# A helical minibinder against a Streptomyces DUF6303 protein

The target is a Streptomyces protein of the DUF6303 family, or possibly one domain of it. Its site is a face of β-strands and adjoining loops, with aromatic, aliphatic and acidic side chains exposed.

Target sequence: MSRLEGPREFVAQLSVWEGCWRLYVVVLGSAERWPEFSFGRGLVVPSVQERSRALDRLGYVLADGARWEWSEDSEIPDDPGSPVLLIGSVRVCSRTEAAL

The starting binder has 93 residues and three helices: MRKRLRKKYLKEAKRLIALAKEYIKEFQRIIKKSPSKKSEKPAKFLARFARAALRKAAKILKEGFGISSDKKVQSIKKQLQNVIKEFKKILKQ

Backbone model:
Amino acid sequence: MSRLEGPREFVAQLSVWEGCWRLYVVVLGSAERWPEFSFGRGLVVPSVQERSRALDRLGYVLADGARWEWSEDSEIPDDPGSPVLLIGSVRVCSRTEAAL
Amino acid sequence: MRKRLRKKYLKEAKRLIALAKEYIKEFQRIIKKSPSKKSEKPAKFLARFARAALRKAAKILKEGFGISSDKKVQSIKKQLQNVIKEFKKILKQ
């Protein structure tokens, strides 16, 4: 049984869906069961501390040296007139593996 | 000389292209497994994530290299364009 060196990393993604900021941990191969946290209604971006608490509730911590990064998309792909969608992302590890 | 910076940009662009390919692969898996009924949310998010990664890779290649005759850079740019083209086909299905 081979093991990956260091803790397995995932990407946590943050974007608005139906009026709420939603935080997901993207687990490839298990998209139906991504850990998910939904913030309250509103378009104010959750603070770094709020995001960290949400990740902790899902059982994750930031990967070593990771920082939140932000990207833009549009509601209608490649349409400059459509609303901008902001996507936050950060590398994370499960809390159990981070202790290794 | 900007050799160290060029190497860093190229590595990041390659990483982002690889990441986008993983998101696209998962998108395809979800669509096959569920014939587009109730997989709307995760499929839409994977598409967003793939587009974001591809756009960032494109930006790095444009700003970091511009018009470059370096064969390694051109190969990565072609790789990027092929992934974008494939993704657009997949989204039309």

Every structure here is predicted, and every binding outcome is computed from those structures rather than measured. Each candidate is built on, and compared with, the best design so far, called the incumbent. All substitutions are in the binder.

## The loop edge and the third helix

For E26W/L46M, predicted affinity stays level with the incumbent's. Binder Glu26, in the first helix, hydrogen-bonds to the backbone of the target's Gly29–Ala31 loop. Tryptophan gives up these bonds but lies against the loop and target Trp34, perhaps in compensation. Methionine at 46, in the second helix, meets Trp34 as leucine does. Neither is kept.

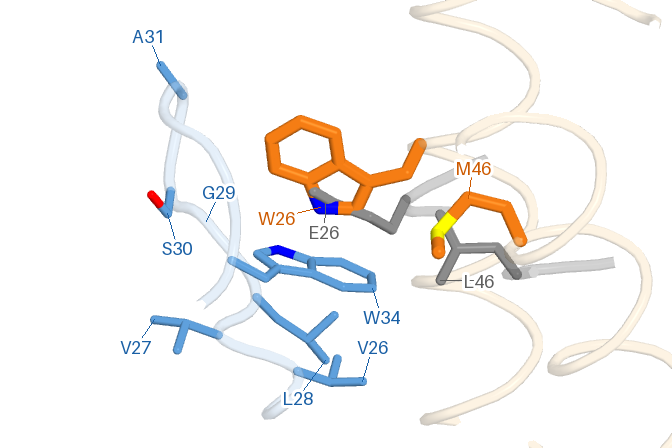
E26W/L46M near target Gly29, Ala31 and Trp34, with old side chains gray, new ones orange and target residues blue. The close-ups each come from a single predicted structure, whose polar contacts are dashed; the text counts only contacts that most of the models share.

One would expect Q74E to bind about as tightly as the incumbent. Neither glutamine nor glutamate at this third-helix position steadily touches the target, so the added charge has no partner there.

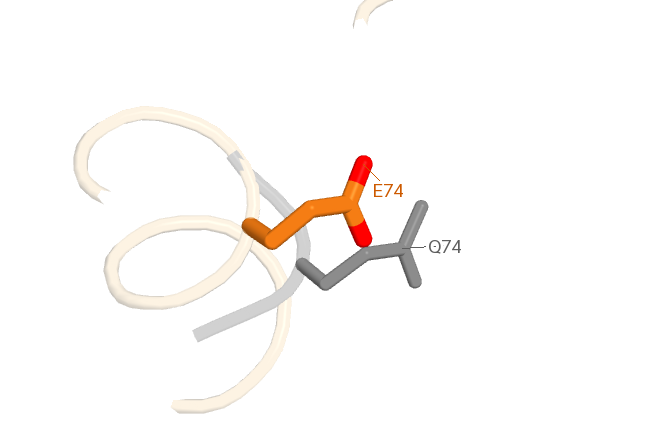
Q74E, with no target residue close enough to draw.

If K88P is tested, it should come out level with the incumbent. Neither residue makes a lasting target contact, although elsewhere binder Arg55 loses its salt bridge to target Asp78. Proline usually disturbs helices, so this tolerance says little about folding stability.

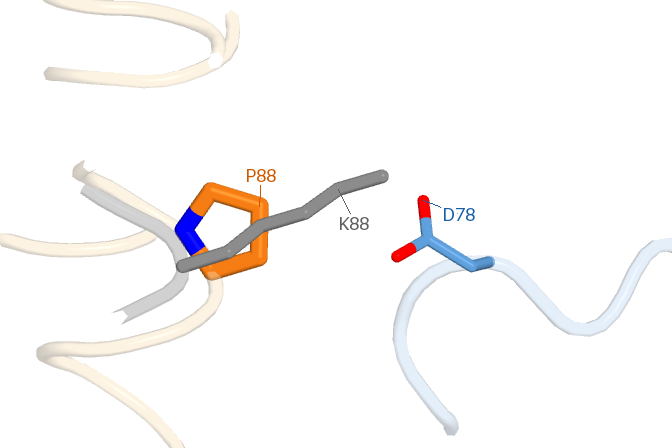
K88P near target Asp78.

For E26L, computed affinity is essentially unchanged. Leucine cannot reproduce glutamate's hydrogen bonds and only grazes the target loop and Trp34, yet this background absorbs the loss. The starting design remains the incumbent.

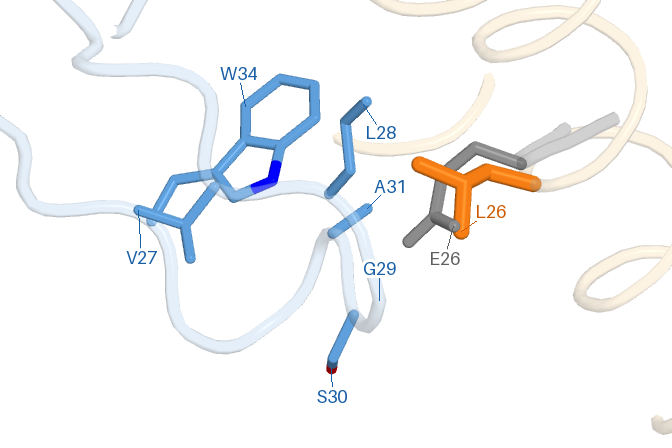
E26L beside target Leu28 through Ala31 and Trp34.

## The strand face and its borders

One would expect A53H/L91R to bind more tightly than the incumbent. Neither original residue steadily engages the target. Histidine at 53, in the second helix, now hydrogen-bonds to target Gln13, while arginine at 91, in the third, rests against Pro77 in an acidic target loop. Binder Arg51 also replaces Arg55 as the partner of target Asp78. Either substitution could supply the gain, and both are carried forward.

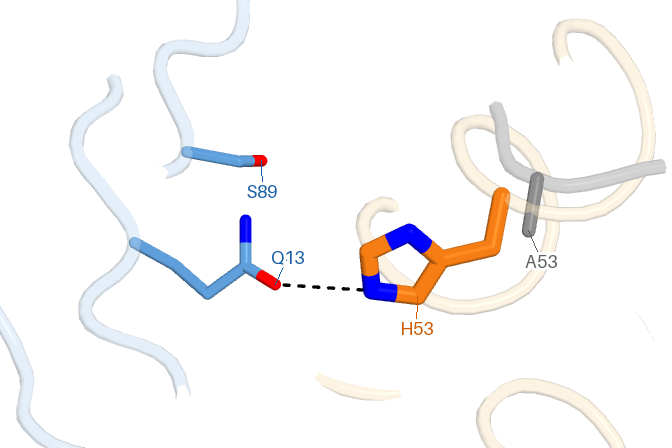
A53H beside target Gln13 and Ser89.

If F45I/H53A is tested, it should fall behind the new incumbent. Binder Phe45, in the second helix, covers target Trp17, Arg22 and Tyr24. Isoleucine keeps the aromatic contacts, reaches Trp34 and forms a backbone hydrogen bond to target Gln13. However, Gln13 loses its bonds to the binder's Tyr23 and the removed histidine. The cost cannot be assigned to either substitution alone.

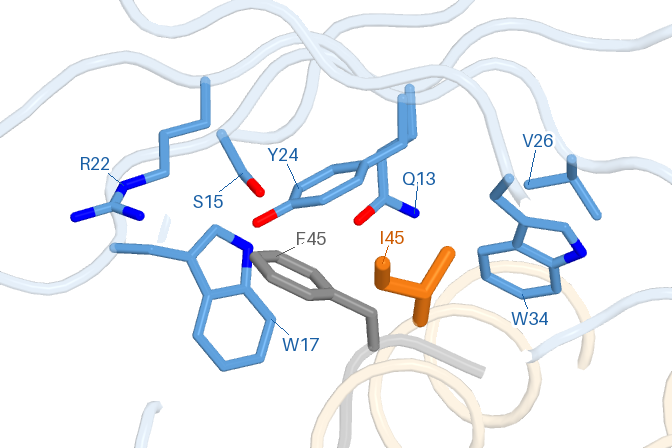
F45I among target Gln13, Trp17, Tyr24 and Trp34.

For E26L, now made alongside His53 and Arg91, predicted affinity falls steeply. No reliable bound arrangement emerges, so the new contacts cannot be read. Glutamate's hydrogen bonds to the target loop may matter more in this background, though why is unclear. A substitution tolerated in one design need not be tolerated in the next.

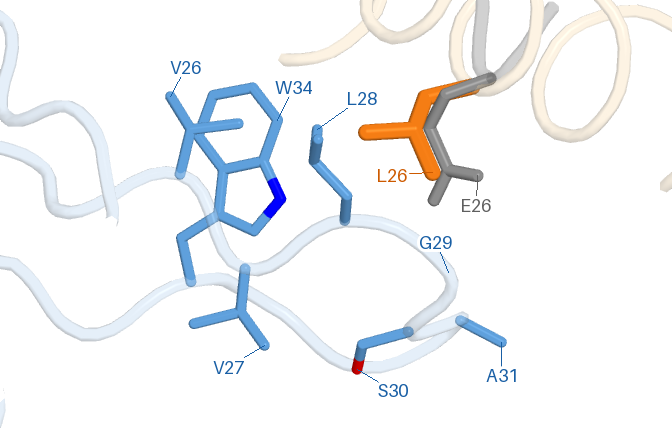
E26L beside target Leu28 through Ala31.

One would expect R51E to bind far more weakly than the incumbent. Binder Arg51, in the second helix, lies against target Pro77 and forms salt bridges with Asp73 and Asp78. With glutamate, the complex cannot be modelled with confidence, plausibly because attraction to these carboxylates becomes repulsion.

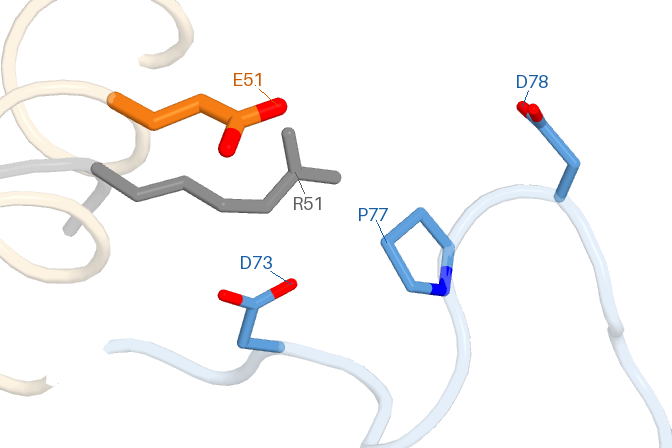
R51E facing target Asp73, Pro77 and Asp78.

If F45V is tested, it should trail the incumbent. Valine touches target Trp17, Tyr24 and Trp34 and, like isoleucine, makes a backbone bond to Gln13. Binder Tyr23 again loses its bond to Gln13, and binder Leu19 and Glu22 leave target Val11 and Leu28. Both β-branched residues thus appear to shift the binder at the first helix's expense.

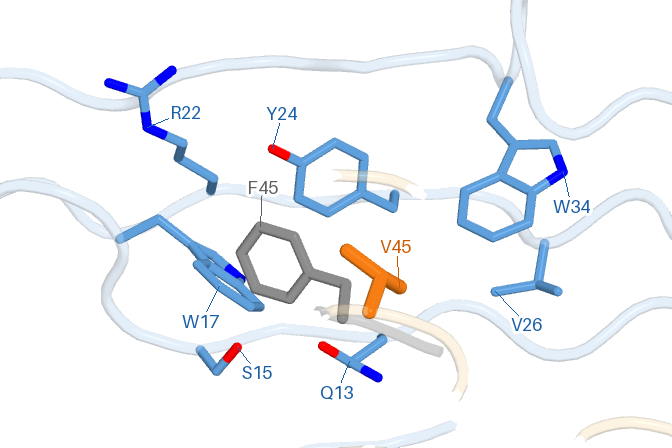
F45V among target Gln13, Trp17, Tyr24 and Trp34.

For F45L, computed affinity rises sharply. Leucine releases target Arg22 and nestles among Trp17, Tyr24 and Trp34. Reaching Trp34 cannot be the whole explanation, since valine and isoleucine do so too. Leucine, however, preserves the bond from binder Tyr23 to target Gln13. Branching farther from the backbone, it suits a helix and probably fits this hollow better than a rigid phenyl ring without displacing the binder. F45L joins the incumbent, despite losing a few contacts at the target's loops.

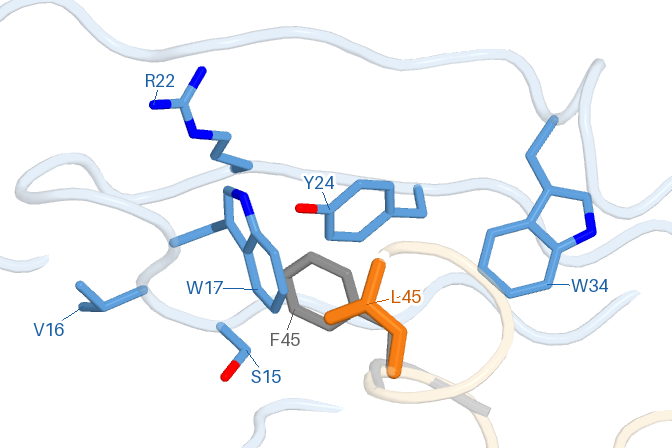
F45L among target Trp17, Arg22, Tyr24 and Trp34.

## The rim and the acidic strand

One would expect R15W to bind about as well as this incumbent. Arginine at this first-helix position has no steady target partner, whereas tryptophan reaches target Val11. The added hydrophobic contact, perhaps too exposed to matter, brings no clear gain and is not kept.

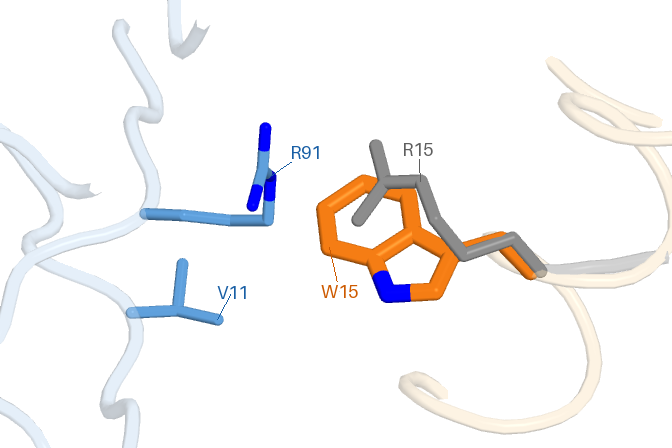
R15W near the target's Val11 and Arg91.

If A52K/R91L is tested, it should come out far behind the incumbent. Binder Ala52, in the second helix, sits against target Ser71, Glu72 and Ile87, and binder Arg91 now forms a salt bridge with target Asp78. The candidate has no dependable docked structure. Lysine may be too large for alanine's space, and leucine cannot pair with aspartate, but these effects are not separated.

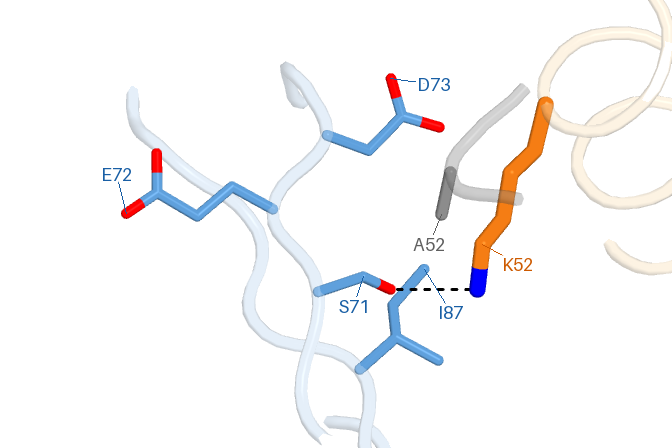
A52K against target Ser71, Glu72, Asp73 and Ile87.

For P42K, predicted affinity holds steady. Binder Pro42, early in the second helix, rests on target Ala31 and Trp34. Lysine retains Trp34 and hydrogen-bonds to the backbone of target Ser30 and Glu32, but binder Lys41 loses its bond to target Tyr24. Gains and losses may cancel, and proline stays.

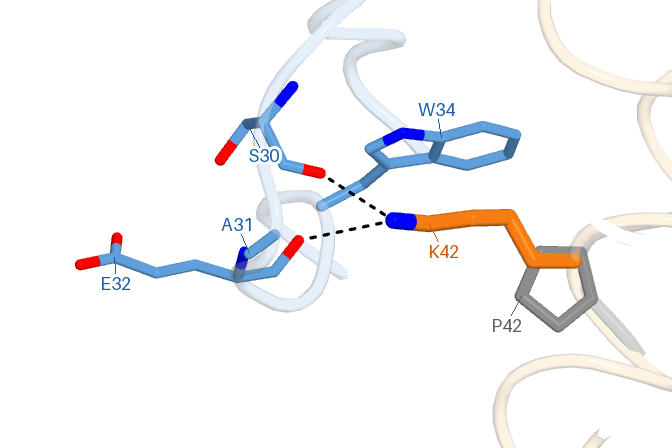
P42K beside target Ser30, Ala31, Glu32 and Trp34.

One would expect K21L to match the incumbent in binding. This first-helix position has no persistent target contact with either side chain, so the added hydrophobicity finds no target surface to cover.

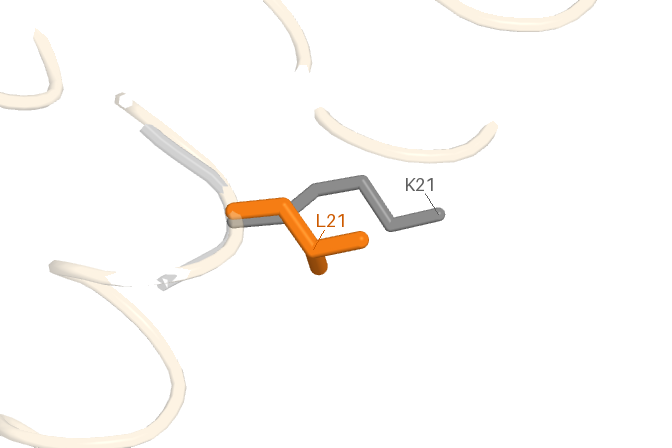
K21L, with no target residue near enough to show.

If L16H/K59R is tested, it should finish level with the incumbent. Histidine at 16, in the first helix, only brushes target Glu69, while the original leucine and both basic residues at 59, in the second, lack steady contacts. Binder Arg55 loses its salt bridge to target Asp73 without evident cost.

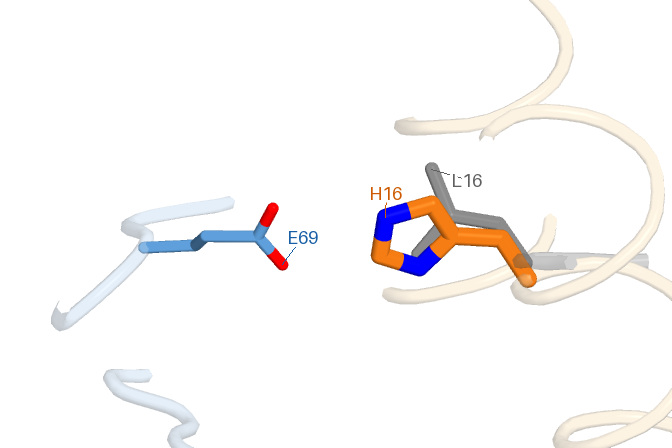
L16H near target Glu69.

For K38A/K56Y, both in the second helix, modelled affinity hardly moves. Binder Lys38 only skims target Glu32, so alanine removes little. Binder Lys56 pairs with target Glu69, hydrogen-bonds to the Trp70 backbone and touches Ser71, whereas tyrosine simply leans on Glu69. That salt bridge seems replaceable, at least in this combination. The incumbent stands.

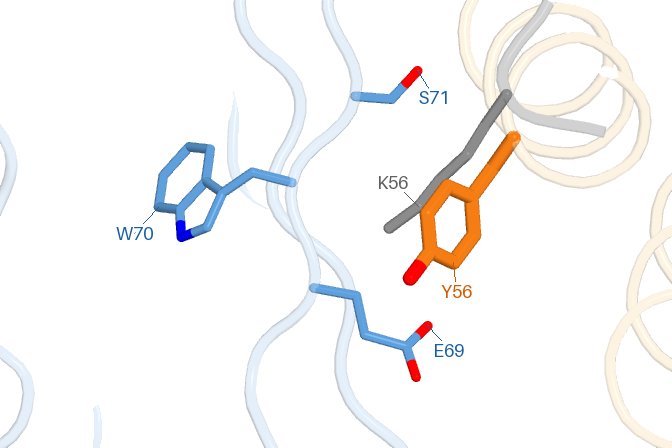
K56Y beside target Glu69, Trp70 and Ser71.

## Around the aromatic patch

One would expect L19N/L45I to bind much more weakly than the incumbent. Polar asparagine, in the first helix, abandons leucine's contact with target Val11. Isoleucine at 45 loses target Trp17 and again forms the backbone bond to Gln13, while binder Tyr23 and Arg48 lose their hydrogen bonds to target Gln13 and Ser15. This echoes the earlier β-branched candidates, although L19N may share responsibility.

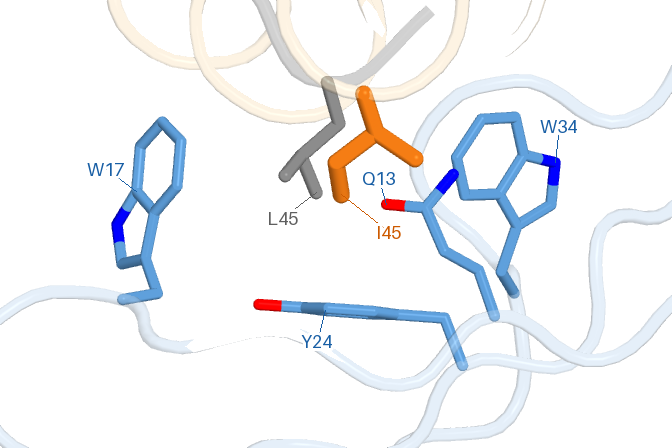
L45I among target Gln13, Trp17, Tyr24 and Trp34.

If K41F is tested, it should come out even with the incumbent. Binder Lys41, in the second helix, lies on target Trp17 and Tyr24, hydrogen-bonds to Tyr24 and pairs with Glu36, but sits near the like-charged Arg22. Phenylalanine sheds both the polar bonds and the repulsion while extending to target Arg33 and Trp34. The exchange appears balanced, and lysine is retained.

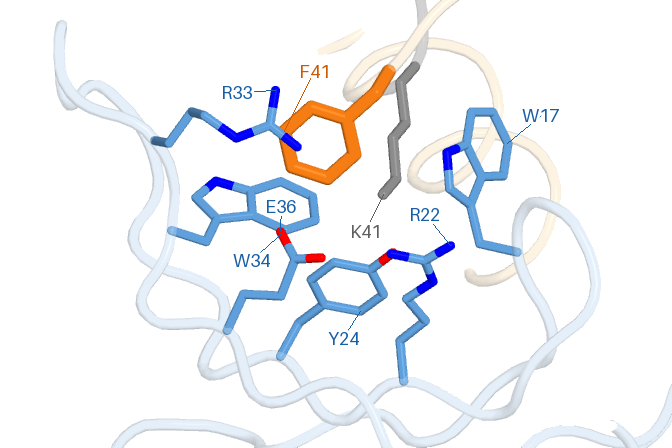
K41F among target Trp17, Tyr24, Arg33, Trp34 and Glu36.

## What the target wants from a binder

The best design carries F45L/A53H/L91R. Its interface is modelled with confidence, and it is predicted to bind far better than the starting design.

Final sequence: MRKRLRKKYLKEAKRLIALAKEYIKEFQRIIKKSPSKKSEKPAKLLARFARAHLRKAAKILKEGFGISSDKKVQSIKKQLQNVIKEFKKIRKQ

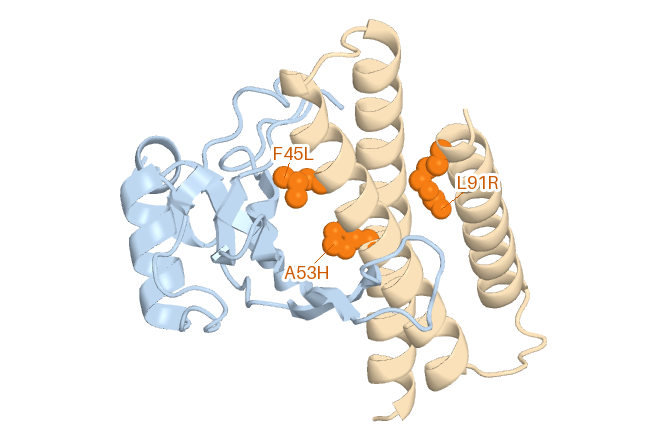
The final complex, with the target pale blue, the binder pale orange and side chains that differ from the start as orange spheres.

The predictions favor a second helix laid across the target's strands, with leucine at binder position 45 among target Trp17, Tyr24 and Trp34. Phenylalanine does less well, and every candidate with a β-branched residue there loses ground. Binder Arg48 and Phe49, never varied, extend the contact across the strands.

Toward target Asp73 and Asp78, the predictions favor positive charge, most clearly binder Arg51, where glutamate should be avoided. Binder His53, bonded to target Gln13, and Arg91, paired with Asp78, are supported as a pair. A small residue at binder position 52 and a hydrophobic one at 19 look prudent, though neither is tested alone.

In the first helix, the models favor preserving binder Tyr23's bond to target Gln13 and keeping Glu26, rather than leucine, against the target's Gly29 loop. Binder positions 15, 41, 42 and 56 tolerate other chemistry, but extra hydrophobic bulk along this rim brings no predicted advantage.